Biochemist: The target is an SH3 domain-containing protein from Actinocatenispora: MLDTPSMSAVCGELPRAGETVLIGPSAGPHFAHSYWFRVSAVRPSGESGWVYLDGIDPLTDDSIERSLFVRIEGLVIRR

The starting binder is an antibody Fv: VH: QITLKESGPTLVKPTQTLTLTCTFSGFSLTTSGIEVSWIRQPPGKALEWLASILGDDDKDYNPSLKSRLTVTKDTSKNQVVLTMTNMDPVDTATYYCARIRYTAFAYWGQGTLVTVSS VL: DIQMTQSPSSLSTSVGDRVTITCRASQDVSTVLAWYQQKPGKAPKLLIYDASNLQSGVASRFSGSGSGTDFTFTISSLQPEDVATYFCQQSLGDPWTFGQGTKLEIK

A model of the two together, with the target as the first chain:
């Protein structure tokens, strides 16, 4: 596998803790709507091209941390 | 249930620093992922996003204005504070604070008109 | 900056008519586009988020569609209370940017 930037920009970027990402249908078939998600941790999933993102669910006011199973290629990192 | 309200001076002179306070209720700005923003609208013109602050104290600024803007919060008072330096008559606008839900501003304050004039 | 261009800039039509407003982004914004209504002296009101999703409490005569760079906002049957300025906003690219607005009036 080449480690060069010759890979197209359509290969998603792996986010880091403290970054905000767009979650929506492009990040997985189980997401219905787009929303901004603040990442507290990135954990390997064992599935190529997929990771778990941990963070507080911004759509509820209960401050409960969620783990999202996401396709890296379908993520957009804010900035 | 969620409300936001802007307060501060309505008249400032050119070169002065503007300080506006957004007081909100119905949520806390203490957890990551909750985001409050400042947006302004010059009379008869388009809205312009200025800055955002998140519950984990991360901040984002409009690049064209970043050198003039500071946003802070006081979570014990449920307040977000915008400071904008070196005010000019072109900065005359209604200033809003707003909260995002999903990817859009679902909750807005009533706005406060700030006039910059000698 | 991503420029948001609306068409038309103003529109005058009759109660009951179908109203269509378009918004074009200078870059691909995916579906991360919202539509707002603003009446004089009031804060904007969110109508549509994520291009096509109706905000809670908003009348079903309002709708949105599109993705990428071309978006459409529709009022299926214009009502007197719909007299306002309507504008789009993208929140994918930094800075977030708003359209210049479309002023809607009744003949």

Where do they meet?

Structural biologist: Every structure and binding effect here is computed; none of these antibodies has been made or assayed. Numbering runs sequentially along each chain, with H: and L: marking the heavy and light chains and target residues unprefixed. H:Y102 and H:T103 lie against the stretch from H33 to W36. H:D56 and H:D58 form salt bridges with R38, as H:E35 and H:D60 do with R78.

Biochemist: How does the first round, H:T31E/H:R101W, fare?

Structural biologist: H:T31 grazes I56 and S63, and H:R101 hydrogen-bonds to the L59 backbone. Predicted binding is essentially unchanged, so the start remains the baseline. The glutamate rests against S63 and the tryptophan against L59, perhaps offsetting the lost bond.

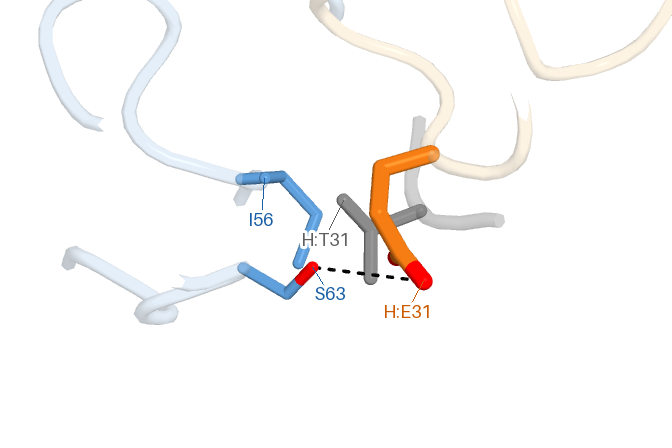
H:T31E near I56 and S63, with the old side chain gray, the new one orange and target residues blue. Each close-up shows one of several predicted models, with close polar atoms joined by dashes; the text follows the consensus of the predictions, so the two can differ.

Biochemist: And H:L54Y/H:Y102F?

Structural biologist: H:L54 contacts R38, while H:Y102 meets H33, Y35 and L59. The predicted loss is large, and no reliable binding arrangement emerges. Crowding near R38 or removal of the H:Y102 hydroxyl could be responsible.

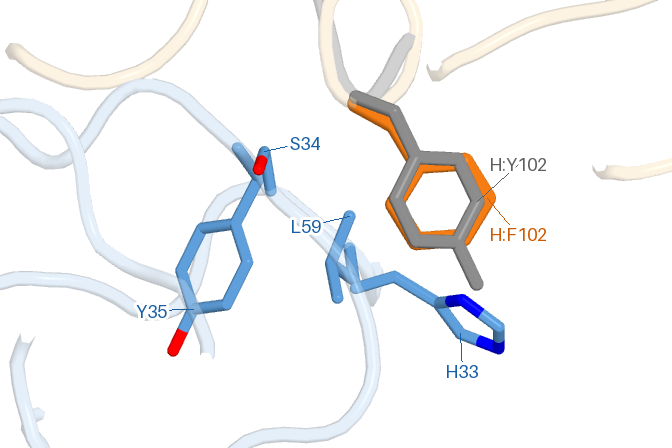
H:Y102F overlaid on the earlier pose, beside H33, S34, Y35 and L59.

Biochemist: What about H:F105L/L:V32P?

Structural biologist: H:F105 has no lasting target contact, and L:V32 touches L22. Predicted binding improves, making this the baseline. The leucine also lacks steady contact, while the proline meets L22 and W36. The antibody shifts, gaining a backbone hydrogen bond between H:Y102 and W36 but losing the H:D60 salt bridge and light-chain bonds to H33 and the S34 backbone. The new seating may fit better, though either substitution could cause it.

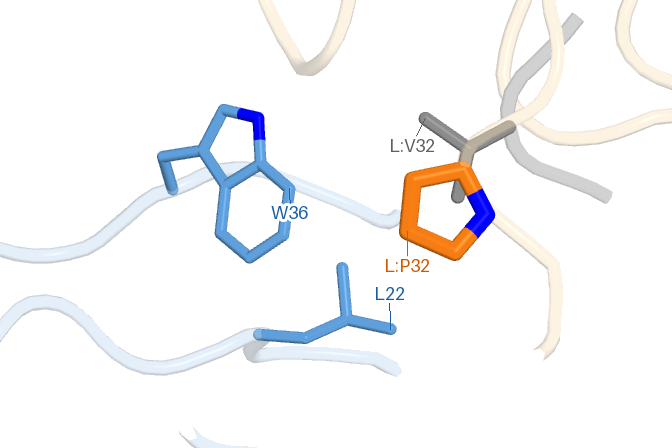
L:V32P beside L22 and W36.

Biochemist: What does L:V29I/L:D94S do?

Structural biologist: L:V29 makes no consistent contact, and L:D94 brushes M7 and R79. There is a predicted gain, and both carry forward. L:I29 stays uninvolved, but L:S94 forms a backbone-to-backbone hydrogen bond with R79, plausibly anchoring its loop. H:I34 also reaches P58 and L:S30 reaches V76, while L:P32 leaves L22.

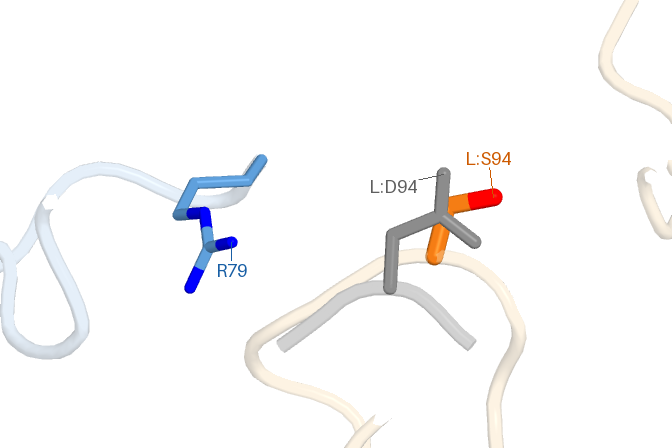
L:D94S beside R79.

Biochemist: How about L:P32V/L:D50L?

Structural biologist: L:P32 sits against W36; L:D50 touches L22 and hydrogen-bonds to S34. Predicted binding is sharply reduced, with no dependable placement. Leucine cannot supply that hydrogen bond, though losing the proline may matter too.

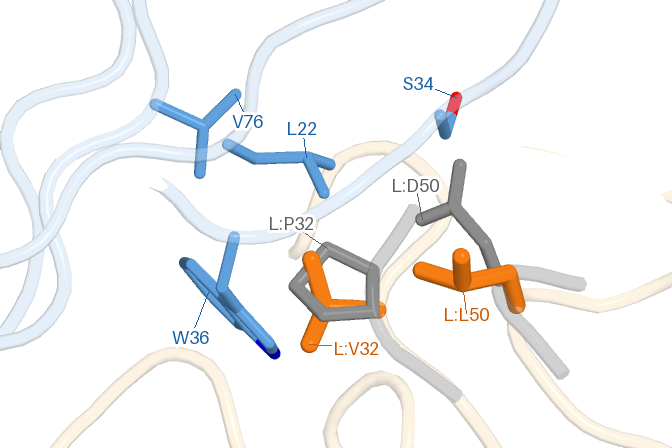
L:D50L and L:P32V with L22, S34, W36 and V76.

Biochemist: And H:G33Y/L:D50Y?

Structural biologist: H:G33 skims R38 and P58, and L:D50 has those same contacts with L22 and S34. A large predicted loss follows, leaving the complex uncertain. Either ring might be too bulky for the space.

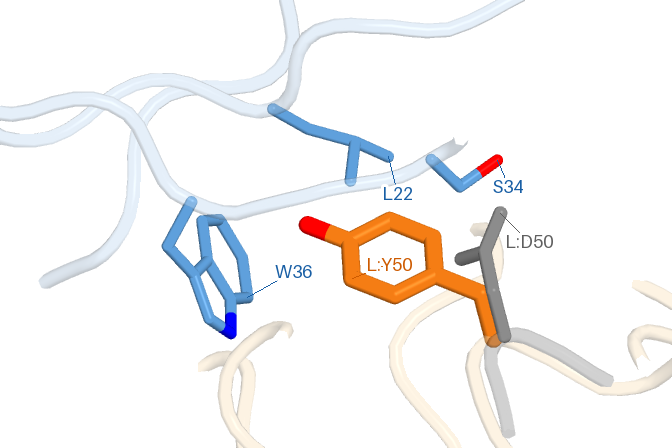
L:D50Y overlaid on the earlier pose, near L22, S34 and W36.

Biochemist: What happens with H:R101Y/L:S94K?

Structural biologist: H:R101 lies against L59, and L:S94 bonds to the R79 backbone. Predicted binding is greatly reduced, without a trustworthy pose. Lysine might be repelled by R78 and R79, but its effect cannot be separated from the tyrosine's.

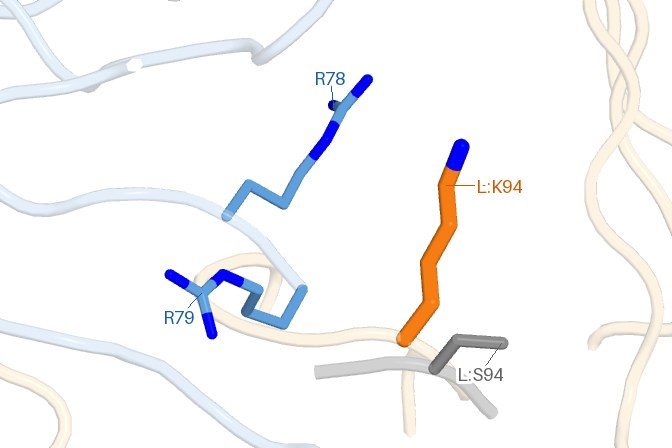
L:S94K near R78 and R79.

Biochemist: And with H:Y102Q/L:S30G?

Structural biologist: H:Y102 contacts H33, S34, Y35 and L59, while L:S30 meets V76. This round brings a predicted loss. Glutamine keeps Y35 and the backbone bond to W36, and glycine merely grazes A9. Both cover less of the target, a likely cost.

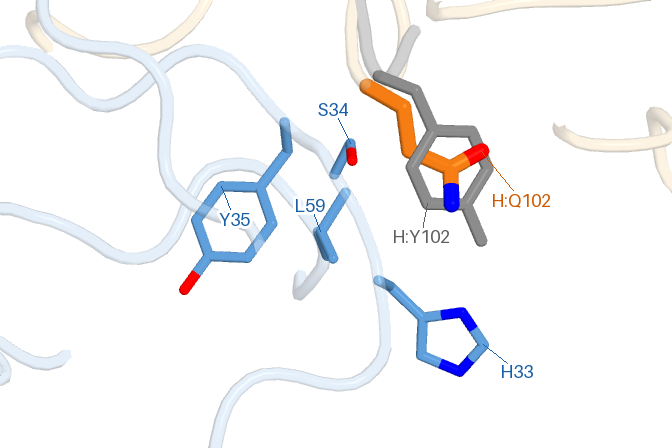
H:Y102Q among H33, S34, Y35 and L59.

Biochemist: What comes of H:T31N/L:S30F?

Structural biologist: H:T31 touches I56 and hydrogen-bonds to S63; L:S30 rests on V76. Predicted binding is improved, and the pair joins the baseline. Asparagine keeps only I56, while phenylalanine spreads across V10, L22, S26 and V76. L:S91 gains a hydrogen bond to W36, and H:I34 leaves P58. Burying the mostly nonpolar patch around V76 may help, though neither substitution appears alone.

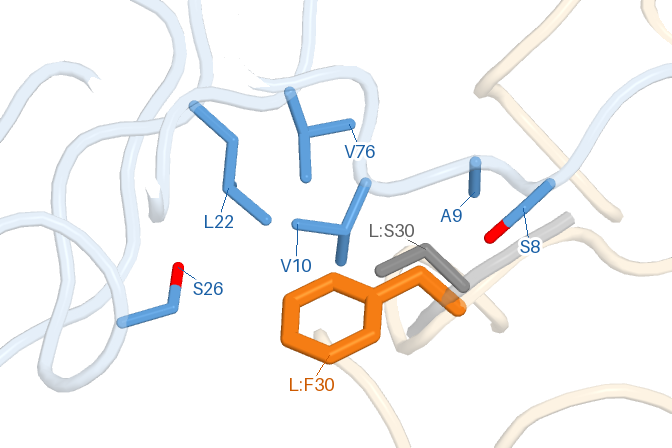
L:S30F with V10, L22, S26 and V76.

Biochemist: How does L:Q27Y/L:F30W compare?

Structural biologist: L:Q27 hydrogen-bonds to S6, and L:F30 covers that patch. The predicted loss is large. Tyrosine moves to M7, and tryptophan meets C11, S26 and V76. H:R99 gains a salt bridge with D61, but L:S91 loses its bond to W36, and L:L92 and L:S94 lose theirs to R79. The bigger rings may displace that neighboring loop.

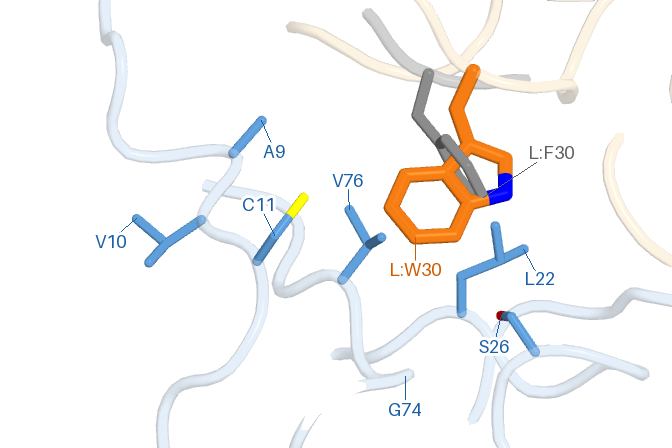
L:F30W with V10, C11, L22, S26 and V76.

Biochemist: What about H:T103Y/L:F30N?

Structural biologist: H:T103 nestles against S34, Y35 and W36, with L:F30 on the V76 patch. Predicted binding is strongly reduced, and the docking is unresolved. Tyrosine may overfill the threonine's space, and polar asparagine may suit the patch poorly.

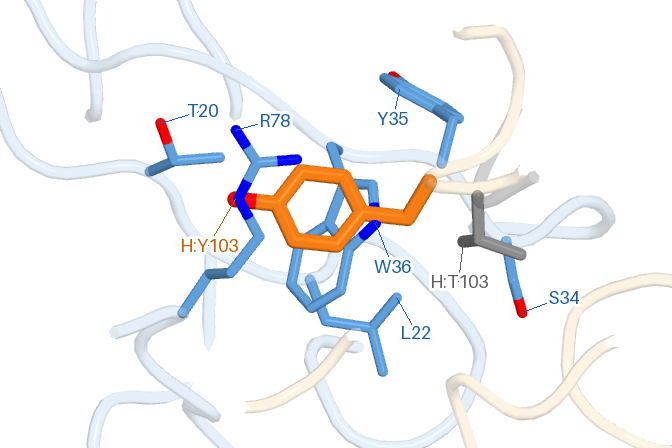
H:T103Y overlaid on the earlier pose, near L22, S34, Y35 and W36.

Biochemist: And H:T103I/L:G93Y?

Structural biologist: The threonine again starts against S34 through W36, and L:G93 scarcely reaches R79. The result is a large predicted loss. Isoleucine trades S34 for L22, and tyrosine leans on R79. H:N31 swaps I56 for bonds to the T60 and D62 backbones, H:Y102 loses Y35, and L:S91 loses its W36 bond. Added bulk at either position may unsettle the central fit.

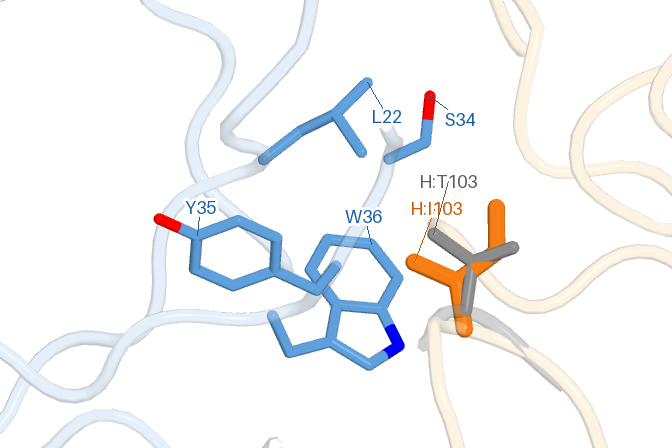
H:T103I beside L22, S34, Y35 and W36.

Biochemist: What does H:S32R/L:G93S give?

Structural biologist: H:S32 lightly touches R38 and I56, as L:G93 does R79. Predicted binding is reduced. Arginine contacts I56 and forms a salt bridge with E65, while serine still only brushes R79. Losing the H:N31 contact with I56 and the L:S91 bond to W36 may outweigh the new bridge.

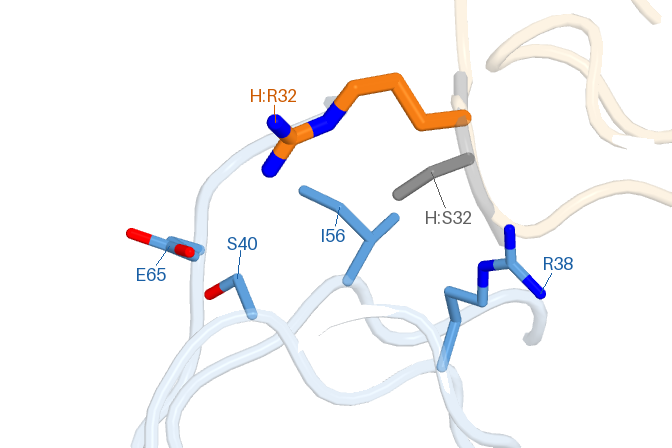
H:S32R near R38, S40, I56 and E65.

Biochemist: And H:G26A/L:F30V?

Structural biologist: H:G26 skims D61, and L:F30 spans V10, L22, S26 and V76. Predicted binding holds about level, so the baseline stays. Alanine still skims D61, and valine keeps only V76. H:R99 gains a bridge to D61 as L:S91 loses its W36 bond. A smaller nonpolar contact may suffice, or the bridge may compensate.

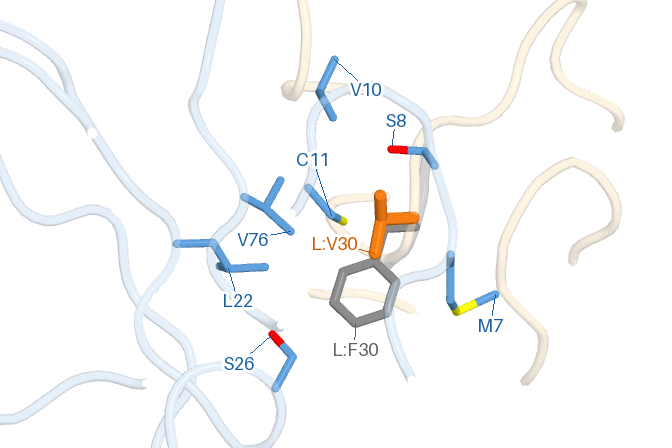
L:F30V with V10, L22, S26 and V76.

Biochemist: How about H:T103M/L:T31F?

Structural biologist: H:T103 adjoins S34, Y35 and W36, while L:T31 just reaches L22. There is a steep predicted loss, with no convincing pose. Both replacements are larger, so crowding is plausible.

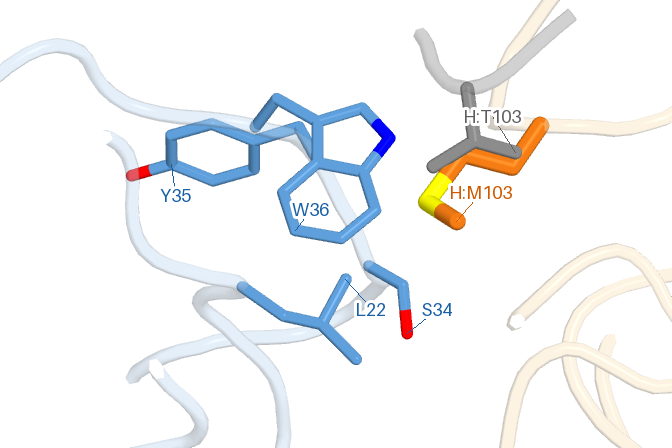
H:T103M beside L22, S34, Y35 and W36.

Biochemist: And H:E35T/L:G93Y?

Structural biologist: H:E35 forms a salt bridge with R78, and L:G93 grazes R79. Predicted binding is much reduced, and the antibody cannot be placed reliably. Removing the charge probably hurts, but L:G93Y also features in an earlier large loss.

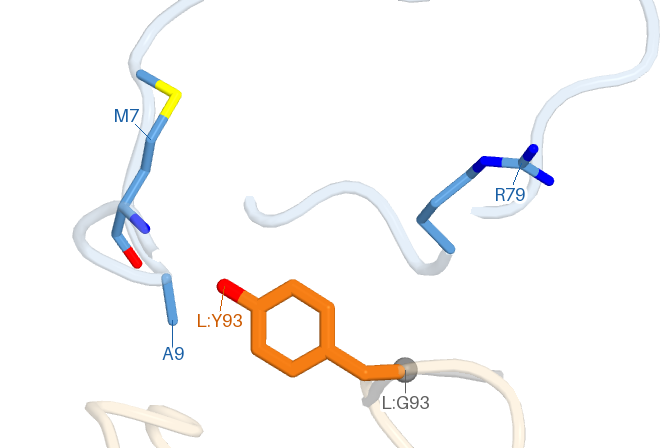
L:G93Y overlaid on the earlier pose, near M7, A9 and R79.

Biochemist: Which design comes out best?

Structural biologist: The one carrying H:T31N/H:F105L/L:V29I/L:S30F/L:V32P/L:D94S: VH: QITLKESGPTLVKPTQTLTLTCTFSGFSLTNSGIEVSWIRQPPGKALEWLASILGDDDKDYNPSLKSRLTVTKDTSKNQVVLTMTNMDPVDTATYYCARIRYTALAYWGQGTLVTVSS VL: DIQMTQSPSSLSTSVGDRVTITCRASQDIFTPLAWYQQKPGKAPKLLIYDASNLQSGVASRFSGSGSGTDFTFTISSLQPEDVATYFCQQSLGSPWTFGQGTKLEIK

Its predicted binding is greatly improved over the start, with moderate confidence in the modelled interface.

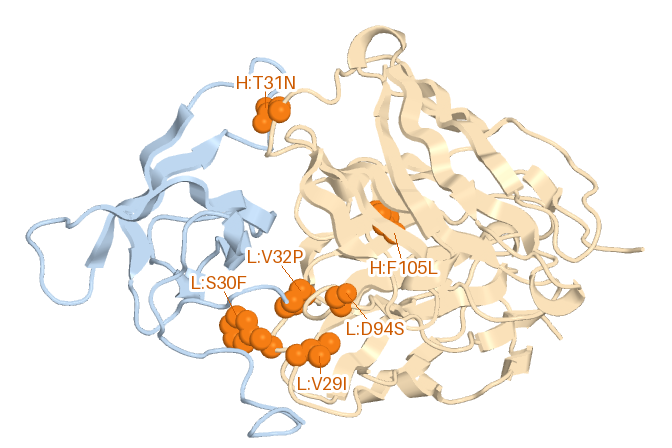
The final complex, with the target pale blue, the binder pale orange and side chains differing from the start as orange spheres.

Biochemist: So what does this target want from a binder?

Structural biologist: Since the substitutions come in pairs, individual preferences are inferences. Along H33 to W36, the predictions favor aromatic H:Y102, compact H:T103 and L:P32, and hydrogen bonds from L:D50 and L:S91. The favored designs keep acids facing the arginines, H:E35 at R78 and H:D56 and H:D58 at R38. They also favor a nonpolar side chain such as L:F30 or L:V30 against V76, and backbone bonds from L:L92 and L:S94 to R79. They argue against enlarging H:T103 or L:G93, replacing H:Y102 or L:D50, and introducing L:W30 or L:K94.